Designing a minibinder against Corynebacterium single-stranded DNA-binding protein

The binder covers a surface of the Corynebacterium single-stranded DNA-binding protein made mostly of beta strands, where exposed aromatic side chains lie among charged and polar ones. It is a minibinder of 74 residues, folded into four helices. All structures and binding outcomes described here are computed, not measured.

Target sequence: MKSINHIVVDGNAVADAELFVTKTGISICKFRLAHNHRKKNQQTGQWETTNTSFWNVSYLGNDAEALVSQIKKGARWQVAGQVEIEQWEDREGNRQRTPSIKADVVTEVPSLRPNGAVNGAPARDPWNSTPQGGFPQNEQPPF

Starting binder: SASAYEEDIFEVLFLFSHYGPETRREFYDILESPENEDERVLAFAEKYAAPSSVEAVMRKMRRAIRSYREERRQ

Modelled complex:
């Protein structure tokens, strides 16, 4: 029986992708996606972001260098691959867990909206913890 | 939520997410000991990254080390 671990996620790049080349010459495209969970407010009819999930993505295909040059902050991308929960131990012995996606497919999602208002930029990084509305401007449907 | 030094540490660990736990332990050893930091950061980067990535690794490591030590002073 085959063991299955596969996820598909789309989101907006938090920053431009980065290239890391290992000692043995393997090129790895690394970037982070913000996936906004959105819900339509039944009283106002407006779409609201209720949560944002951040995904660390790495891609090791032969075209990793070319892909790096294409992934710009704010652009919408879809990734498919294996989820890994990386575990590490801090200096107090506490276990920390960081989810990541080892992608085998990375595809840009073009904007089809006539005004393209949110295409191209994530508005917020929640790690900076300021209480203001980032990319999730509730005027746009999530799909 | 994560502090600033935790975010900087995560950035380094993310670079090496395809390496084993020994790489993470070596990085933590550098964080814990200030002796010969520049030499140890360079040696670590050259051990695990191609020449084209060494400067980027060193930059991220130095940022994480600085943040880590500033947090400990508080």

In the starting model, the binder's first helix and the loop after it lie across the strands, reaching target F20, K30 and W88. The loop between helices 3 and 4 runs along the target backbone near V21. Each step alters the working design, the best one so far, which at first is the starting binder.

Step 1 changes F to Y at position 14, in helix 1. The phenylalanine rests against target K30, N56 and V57 and makes a backbone hydrogen bond to K30. The variant comes out behind in the prediction and is dropped. It has no reliable modelled placement, so the reason is uncertain, but the site may have little room for an added hydroxyl.

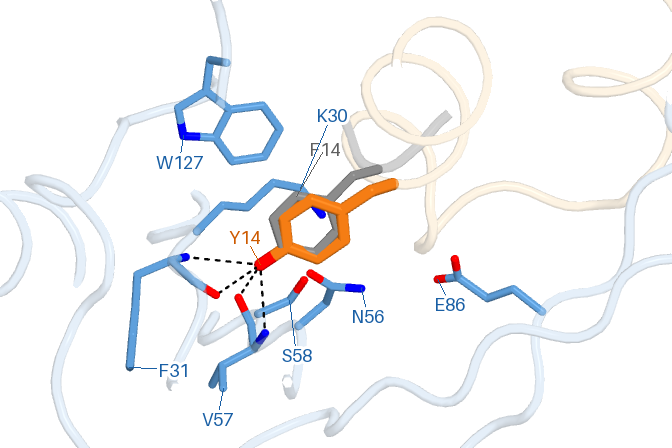
F to Y at position 14, with the old side chain in gray, the new one in orange and target residues, including K30, N56 and V57, in blue. Dashes in these pictures mark polar contacts in a single prediction; the description keeps to bonds found in a majority of the models.

Step 2 combines F to L at position 14 with A to D at position 49, a loop residue that touches target F20. The pair is predicted to weaken binding greatly and is not kept. No dependable pose emerges. Leucine may fill the phenylalanine's place poorly, and aspartate puts a charge beside an aromatic ring, but the two effects cannot be separated.

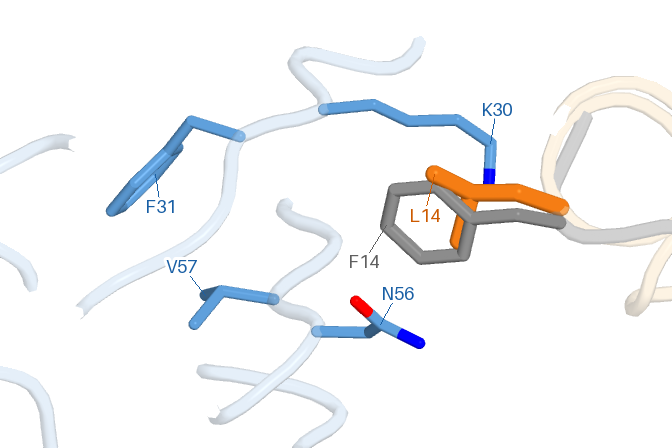
F to L at position 14, overlaid on the earlier design's pose beside target K30, F31, N56 and V57.

Step 3 changes P to E at position 21, in helix 2, and A to F at position 56, in helix 4. Neither original residue has a consistent contact with the target. The prediction puts this variant ahead, and both changes enter the working design. Binder F56 now lies against target E18, while E21 makes no lasting contact. Elsewhere, binder Y28 gains a hydrogen bond to the backbone of target E89, and target R91 gains contact with binder Y5 while losing it with E32. The larger ring may bury more surface, and replacing proline may alter the start of helix 2; either could account for the gain.

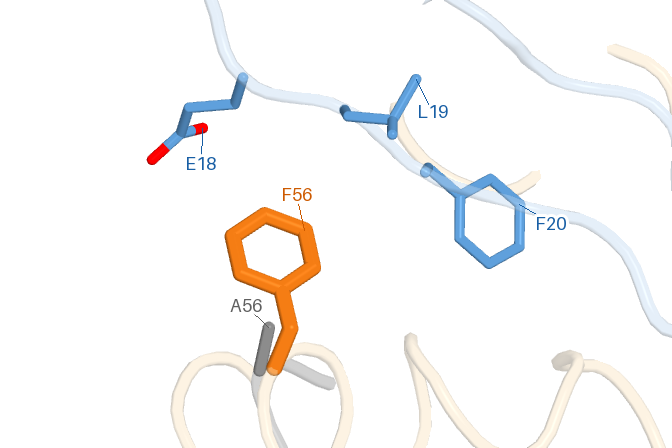
A to F at position 56, with target E18, L19 and F20.

Step 4 pairs L to D at position 13 with A to V at position 50. L13, in helix 1, leans on target W88. The loop residue A50 touches target V21 and forms backbone-to-backbone hydrogen bonds with V21 and T22. This variant comes out far behind in the prediction and is set aside, with no trustworthy pose to inspect. Aspartate is probably a poor partner for the tryptophan, and a branched valine could crowd the backbone pairing.

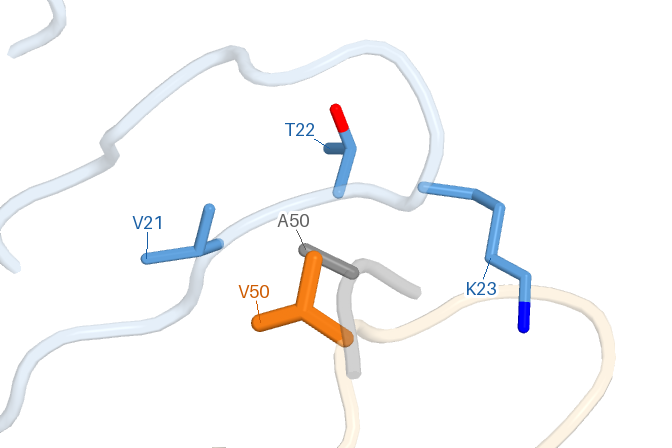
A to V at position 50, with target V21, T22 and K23.

Step 5 changes S to N at position 17, in the loop after helix 1, where serine hydrogen bonds to target K30. The change is predicted to strengthen binding and is carried forward. Asparagine keeps the bond to K30, adds one to target S58 and makes a backbone hydrogen bond to target K102. Its longer side chain, with an amide that both donates and accepts hydrogen bonds, seems better able to span this polar patch.

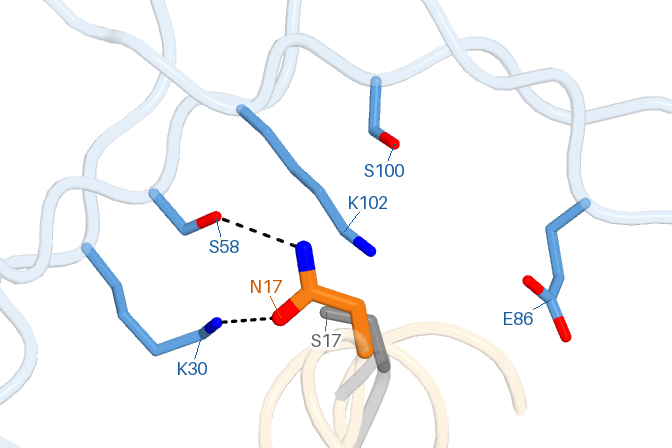
S to N at position 17, with target K30, S58 and K102.

Step 6 changes F to H at position 10 and V to L at position 57. Binder F10, in helix 1, sits against target N56, E86 and T98, and binder V57, in helix 4, against target F20. Predicted binding weakens, so the working design stands. Histidine hydrogen bonds to target E86 and touches W88 and T98, and leucine still meets F20. Binder R24, however, loses its salt bridge to target E86 and its bond to the Q87 backbone. Histidine may compete with R24 for E86, though the bulkier leucine could also contribute.

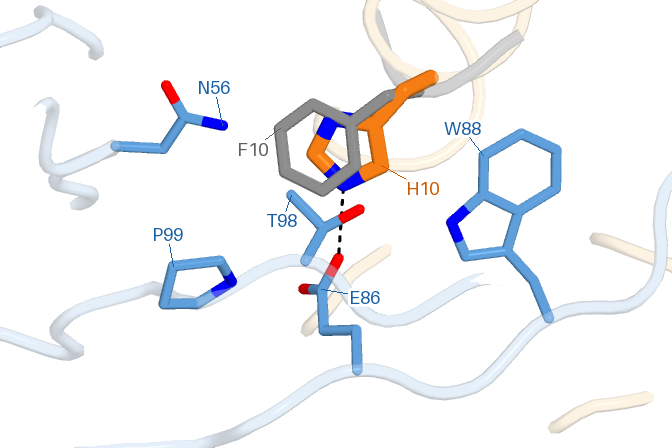
F to H at position 10, with target N56, E86, W88 and T98.

Step 7 tries E to L at position 6 with S to Y at position 52. E6, in helix 1, touches target W88 and lies near the like charge of D90; S52, in helix 4, only grazes target V21. The pair falls far behind in the prediction and is discarded. The binder cannot be placed with confidence, and the earlier contacts do not explain the result, since removing a repulsion would be expected to help.

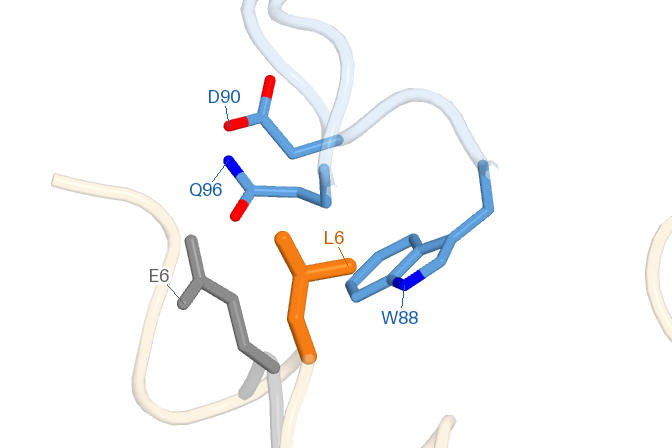
E to L at position 6, overlaid on the earlier design's pose beside target W88, D90 and Q96.

Step 8 applies F to Y at position 14 to the present working design, where the ring contacts target N56, V57 and S100. It comes out behind in the prediction, and phenylalanine stays. Tyrosine hydrogen bonds to the target backbone at N56, V57 and S58, but no longer packs against V57, and binder R24 loses its bond to target Q87. The new bonds may not repay the cost of fitting the hydroxyl in and stripping it of water.

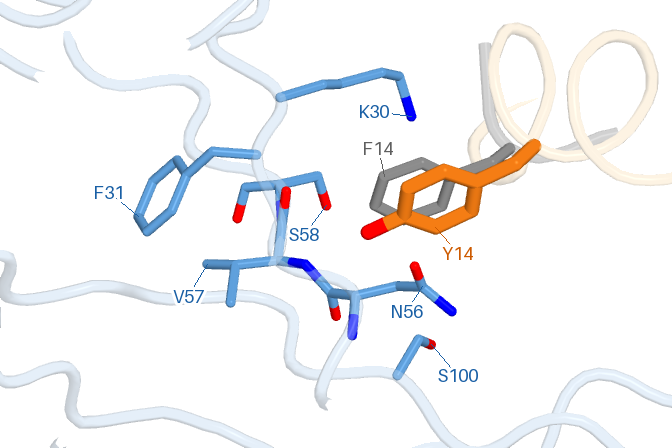
F to Y at position 14, with target K30, N56, V57, S58 and S100.

Step 9 changes F to W at position 14, starting from the same contacts. This is predicted to weaken binding and is not adopted. Tryptophan reaches target K30, N56, V57 and E86 but leaves S100, and binder R24 loses its links to target E86 and Q87. Taken with tyrosine, this suggests that a ring larger than phenylalanine's disturbs the surrounding interface.

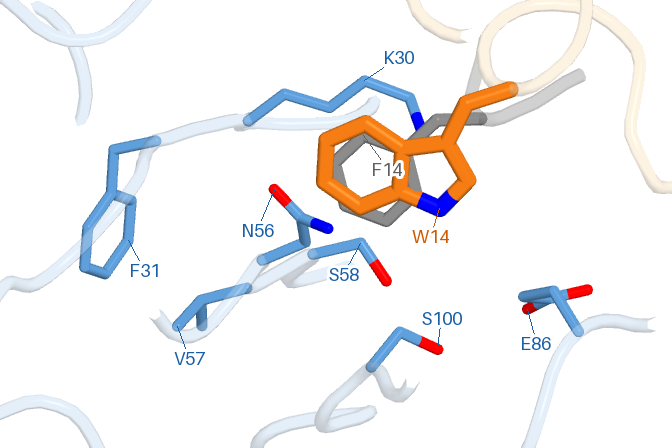
F to W at position 14, with target K30, N56, V57, E86 and S100.

Step 10 changes N to D at position 17 and K to E at position 60. N17 bonds to target K30, S58 and K102, while K60, in helix 4, forms a salt bridge with target E18. The prediction places the variant far behind, and neither change is kept. Aspartate forms a salt bridge with K30, but gives up the other bonds and sits near the negative target E86. Binder E60 has no stable contact. Both changes put an acid near a target glutamate, so repulsion at either site is plausible.

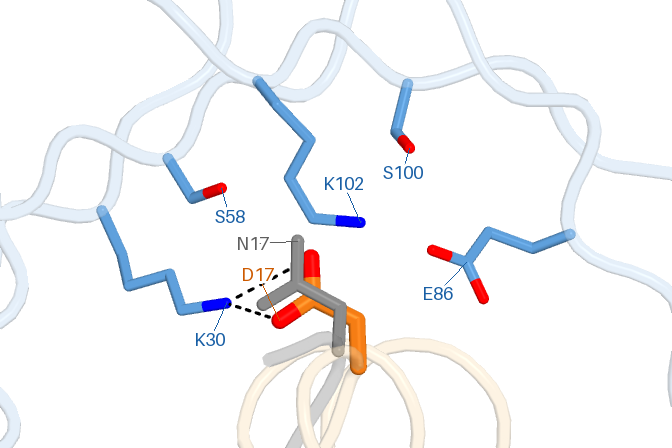
N to D at position 17, with target K30, S58, E86 and K102.

Step 11 makes two changes in helix 3, K to D at position 47 and Y to Q at position 48. K47 just brushes target K23, and Y48 pairs with it backbone to backbone. The variant comes out behind in the prediction and is dropped. Both contacts persist, so they do not explain the outcome. Binder R24 does lose its bond to target Q87, and an effect on the binder's own fold is possible.

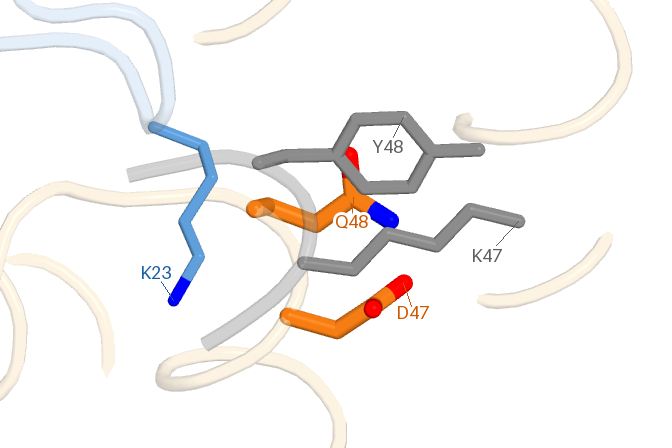
K to D at position 47 and Y to Q at position 48, with target K23.

Step 12 changes E to R at position 32 and S to Q at position 53. E32, in helix 2, has no regular target partner at this stage; S53, in helix 4, touches target F20 and hydrogen bonds to the V21 backbone. Together the changes are predicted to strengthen binding, and both join the working design. Arginine forms a salt bridge with target E89, and glutamine keeps serine's contacts while also packing against V21. Binder Y28 now rests on target E89, and binder E71 forms a salt bridge with target R91. Better charge pairing and closer packing may both help, but neither change is tested alone.

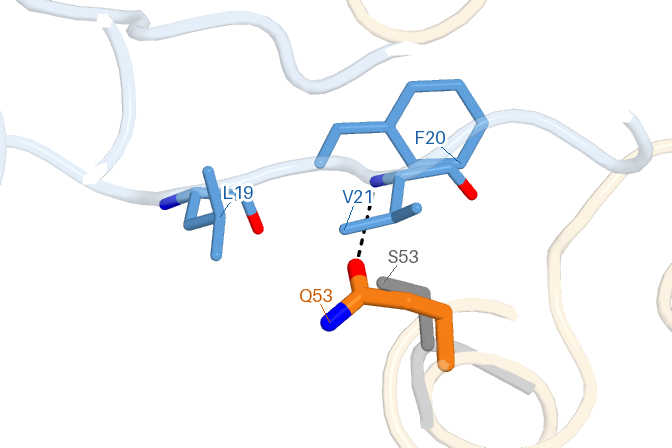
S to Q at position 53, with target L19, F20 and V21.

Step 13 changes I to K at position 9, in helix 1, where isoleucine lies against target W88, D90 and R91. Lysine comes out behind in the prediction, so isoleucine remains. The new side chain still touches W88 and bonds to the target E89 backbone, but leaves D90 and R91, and binder R24 loses its links to target E86 and Q87. A branched hydrophobic residue probably fits here more snugly than a flexible, charged one.

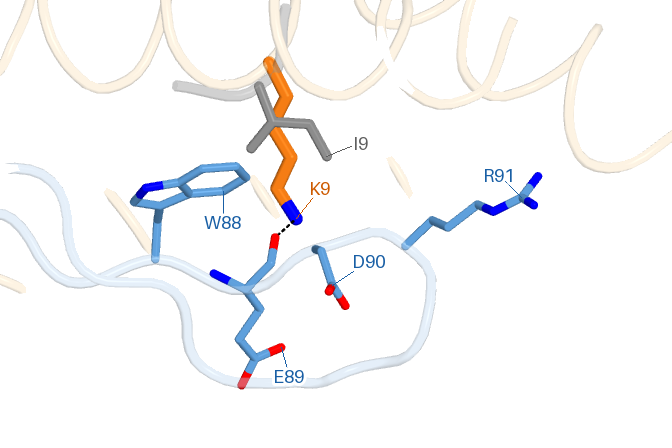
I to K at position 9, with target W88, E89, D90 and R91.

Step 14 combines L to Y at position 15 with H to L at position 18. L15, in helix 1, contacts target F20. The loop residue H18 lies against target I28, L60 and K102 and hydrogen bonds to S58. Predicted binding weakens sharply, and the pair is rejected. Tyrosine bonds to target E18 and touches E18, F20 and K30, while leucine keeps only I28 and L60. Binder I9, F10 and F14 each lose some packing. The tyrosine's bulk may shift helix 1, and losing histidine's polar contact may also matter.

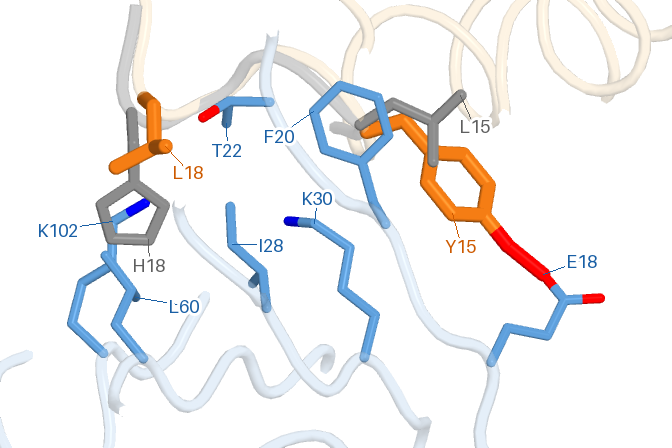
L to Y at position 15 and H to L at position 18, with target E18, F20, I28, K30, L60 and K102.

Step 15 changes E to I at position 7 and A to I at position 49. E7, in helix 1, has no persistent contact in the working design, and A49 touches target F20. The variant lands behind in the prediction and is not carried forward. Binder I7 reaches target W127, outside the main site, and I49 still meets F20. These contacts offer no clear cause.

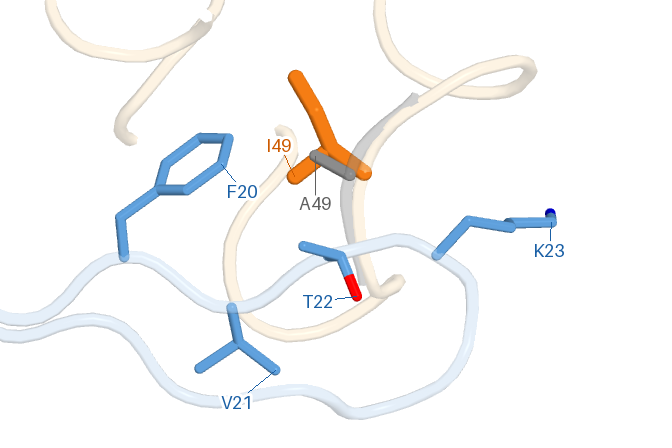
A to I at position 49, with target F20, V21, T22 and K23.

Step 16 changes N to Y at position 17 and Y to S at position 28. N17 bonds to target K30, S58 and K102; Y28, in helix 2, rests on target E89 and bonds to its backbone. The variant comes out far behind in the prediction, leaving the working design as it is. Y17 packs against target E84, E86, S100 and K102 without asparagine's hydrogen bonds, and S28 makes no sustained contact. Lost polar bonds at either position could explain the drop.

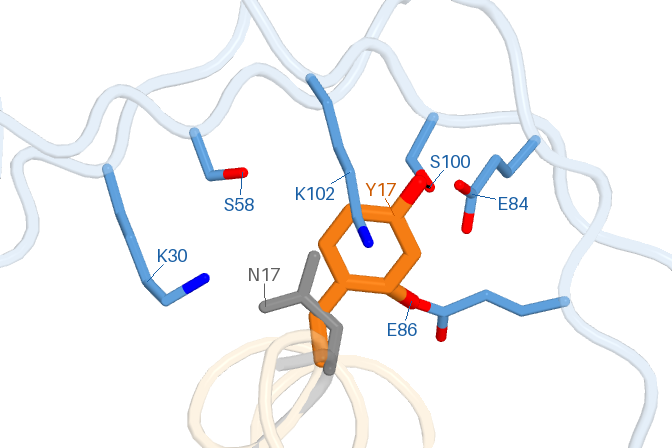
N to Y at position 17, with target K30, S58, E84, E86, S100 and K102.

The best design overall is the one from step 12, which comes out far ahead of the starting binder in the prediction and has a confidently modelled interface. It carries P to E at position 21, A to F at position 56, S to N at position 17, E to R at position 32 and S to Q at position 53.

Final binder: SASAYEEDIFEVLFLFNHYGEETRREFYDILRSPENEDERVLAFAEKYAAPSQVEFVMRKMRRAIRSYREERRQ

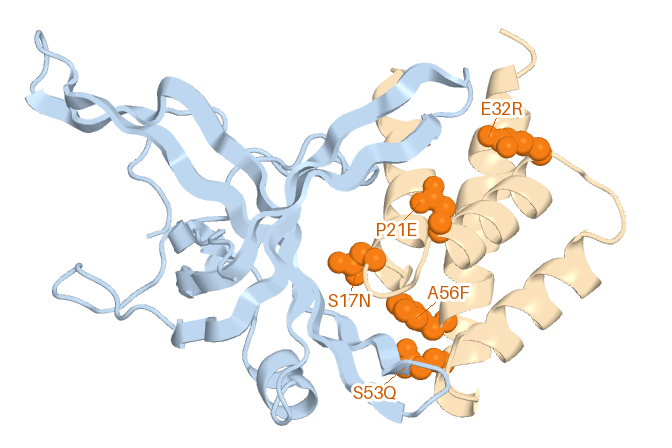
The whole final complex, with the target in pale blue, the binder in pale orange and side chains that differ from the start as orange spheres.

The predictions favor a hydrophobic face on binder helix 1, with I9, F10 and L13 against target W88, and F14 against target K30, N56, V57 and S100. Position 14 does better with phenylalanine than with tyrosine or tryptophan, and position 9 with isoleucine than with lysine. Target F20 is surrounded by binder L15, F16, Y19, A49, Q53 and V57, while binder Y48 and A50 pair with the target backbone from V21 to K23. Alanine appears the safer choice at positions 49 and 50, though replacements there are only tested alongside other changes.

Around this packing, the predictions favor matched polar groups. The clearest case is a neutral asparagine at position 17, bonding to target K30, S58 and K102 next to binder H18. Binder R24, R32 and K60 supply positive charges for target E86, E89 and E18, respectively, and binder Y28 holds the E89 backbone. Support for binder E21, R32, Q53 and F56 comes only from paired changes. The predictions argue against charges on the hydrophobic face and extra bulk at position 14 and, less directly, against acids beside the target's glutamates or trading the hydrogen bonds at positions 17 and 18 for packing alone.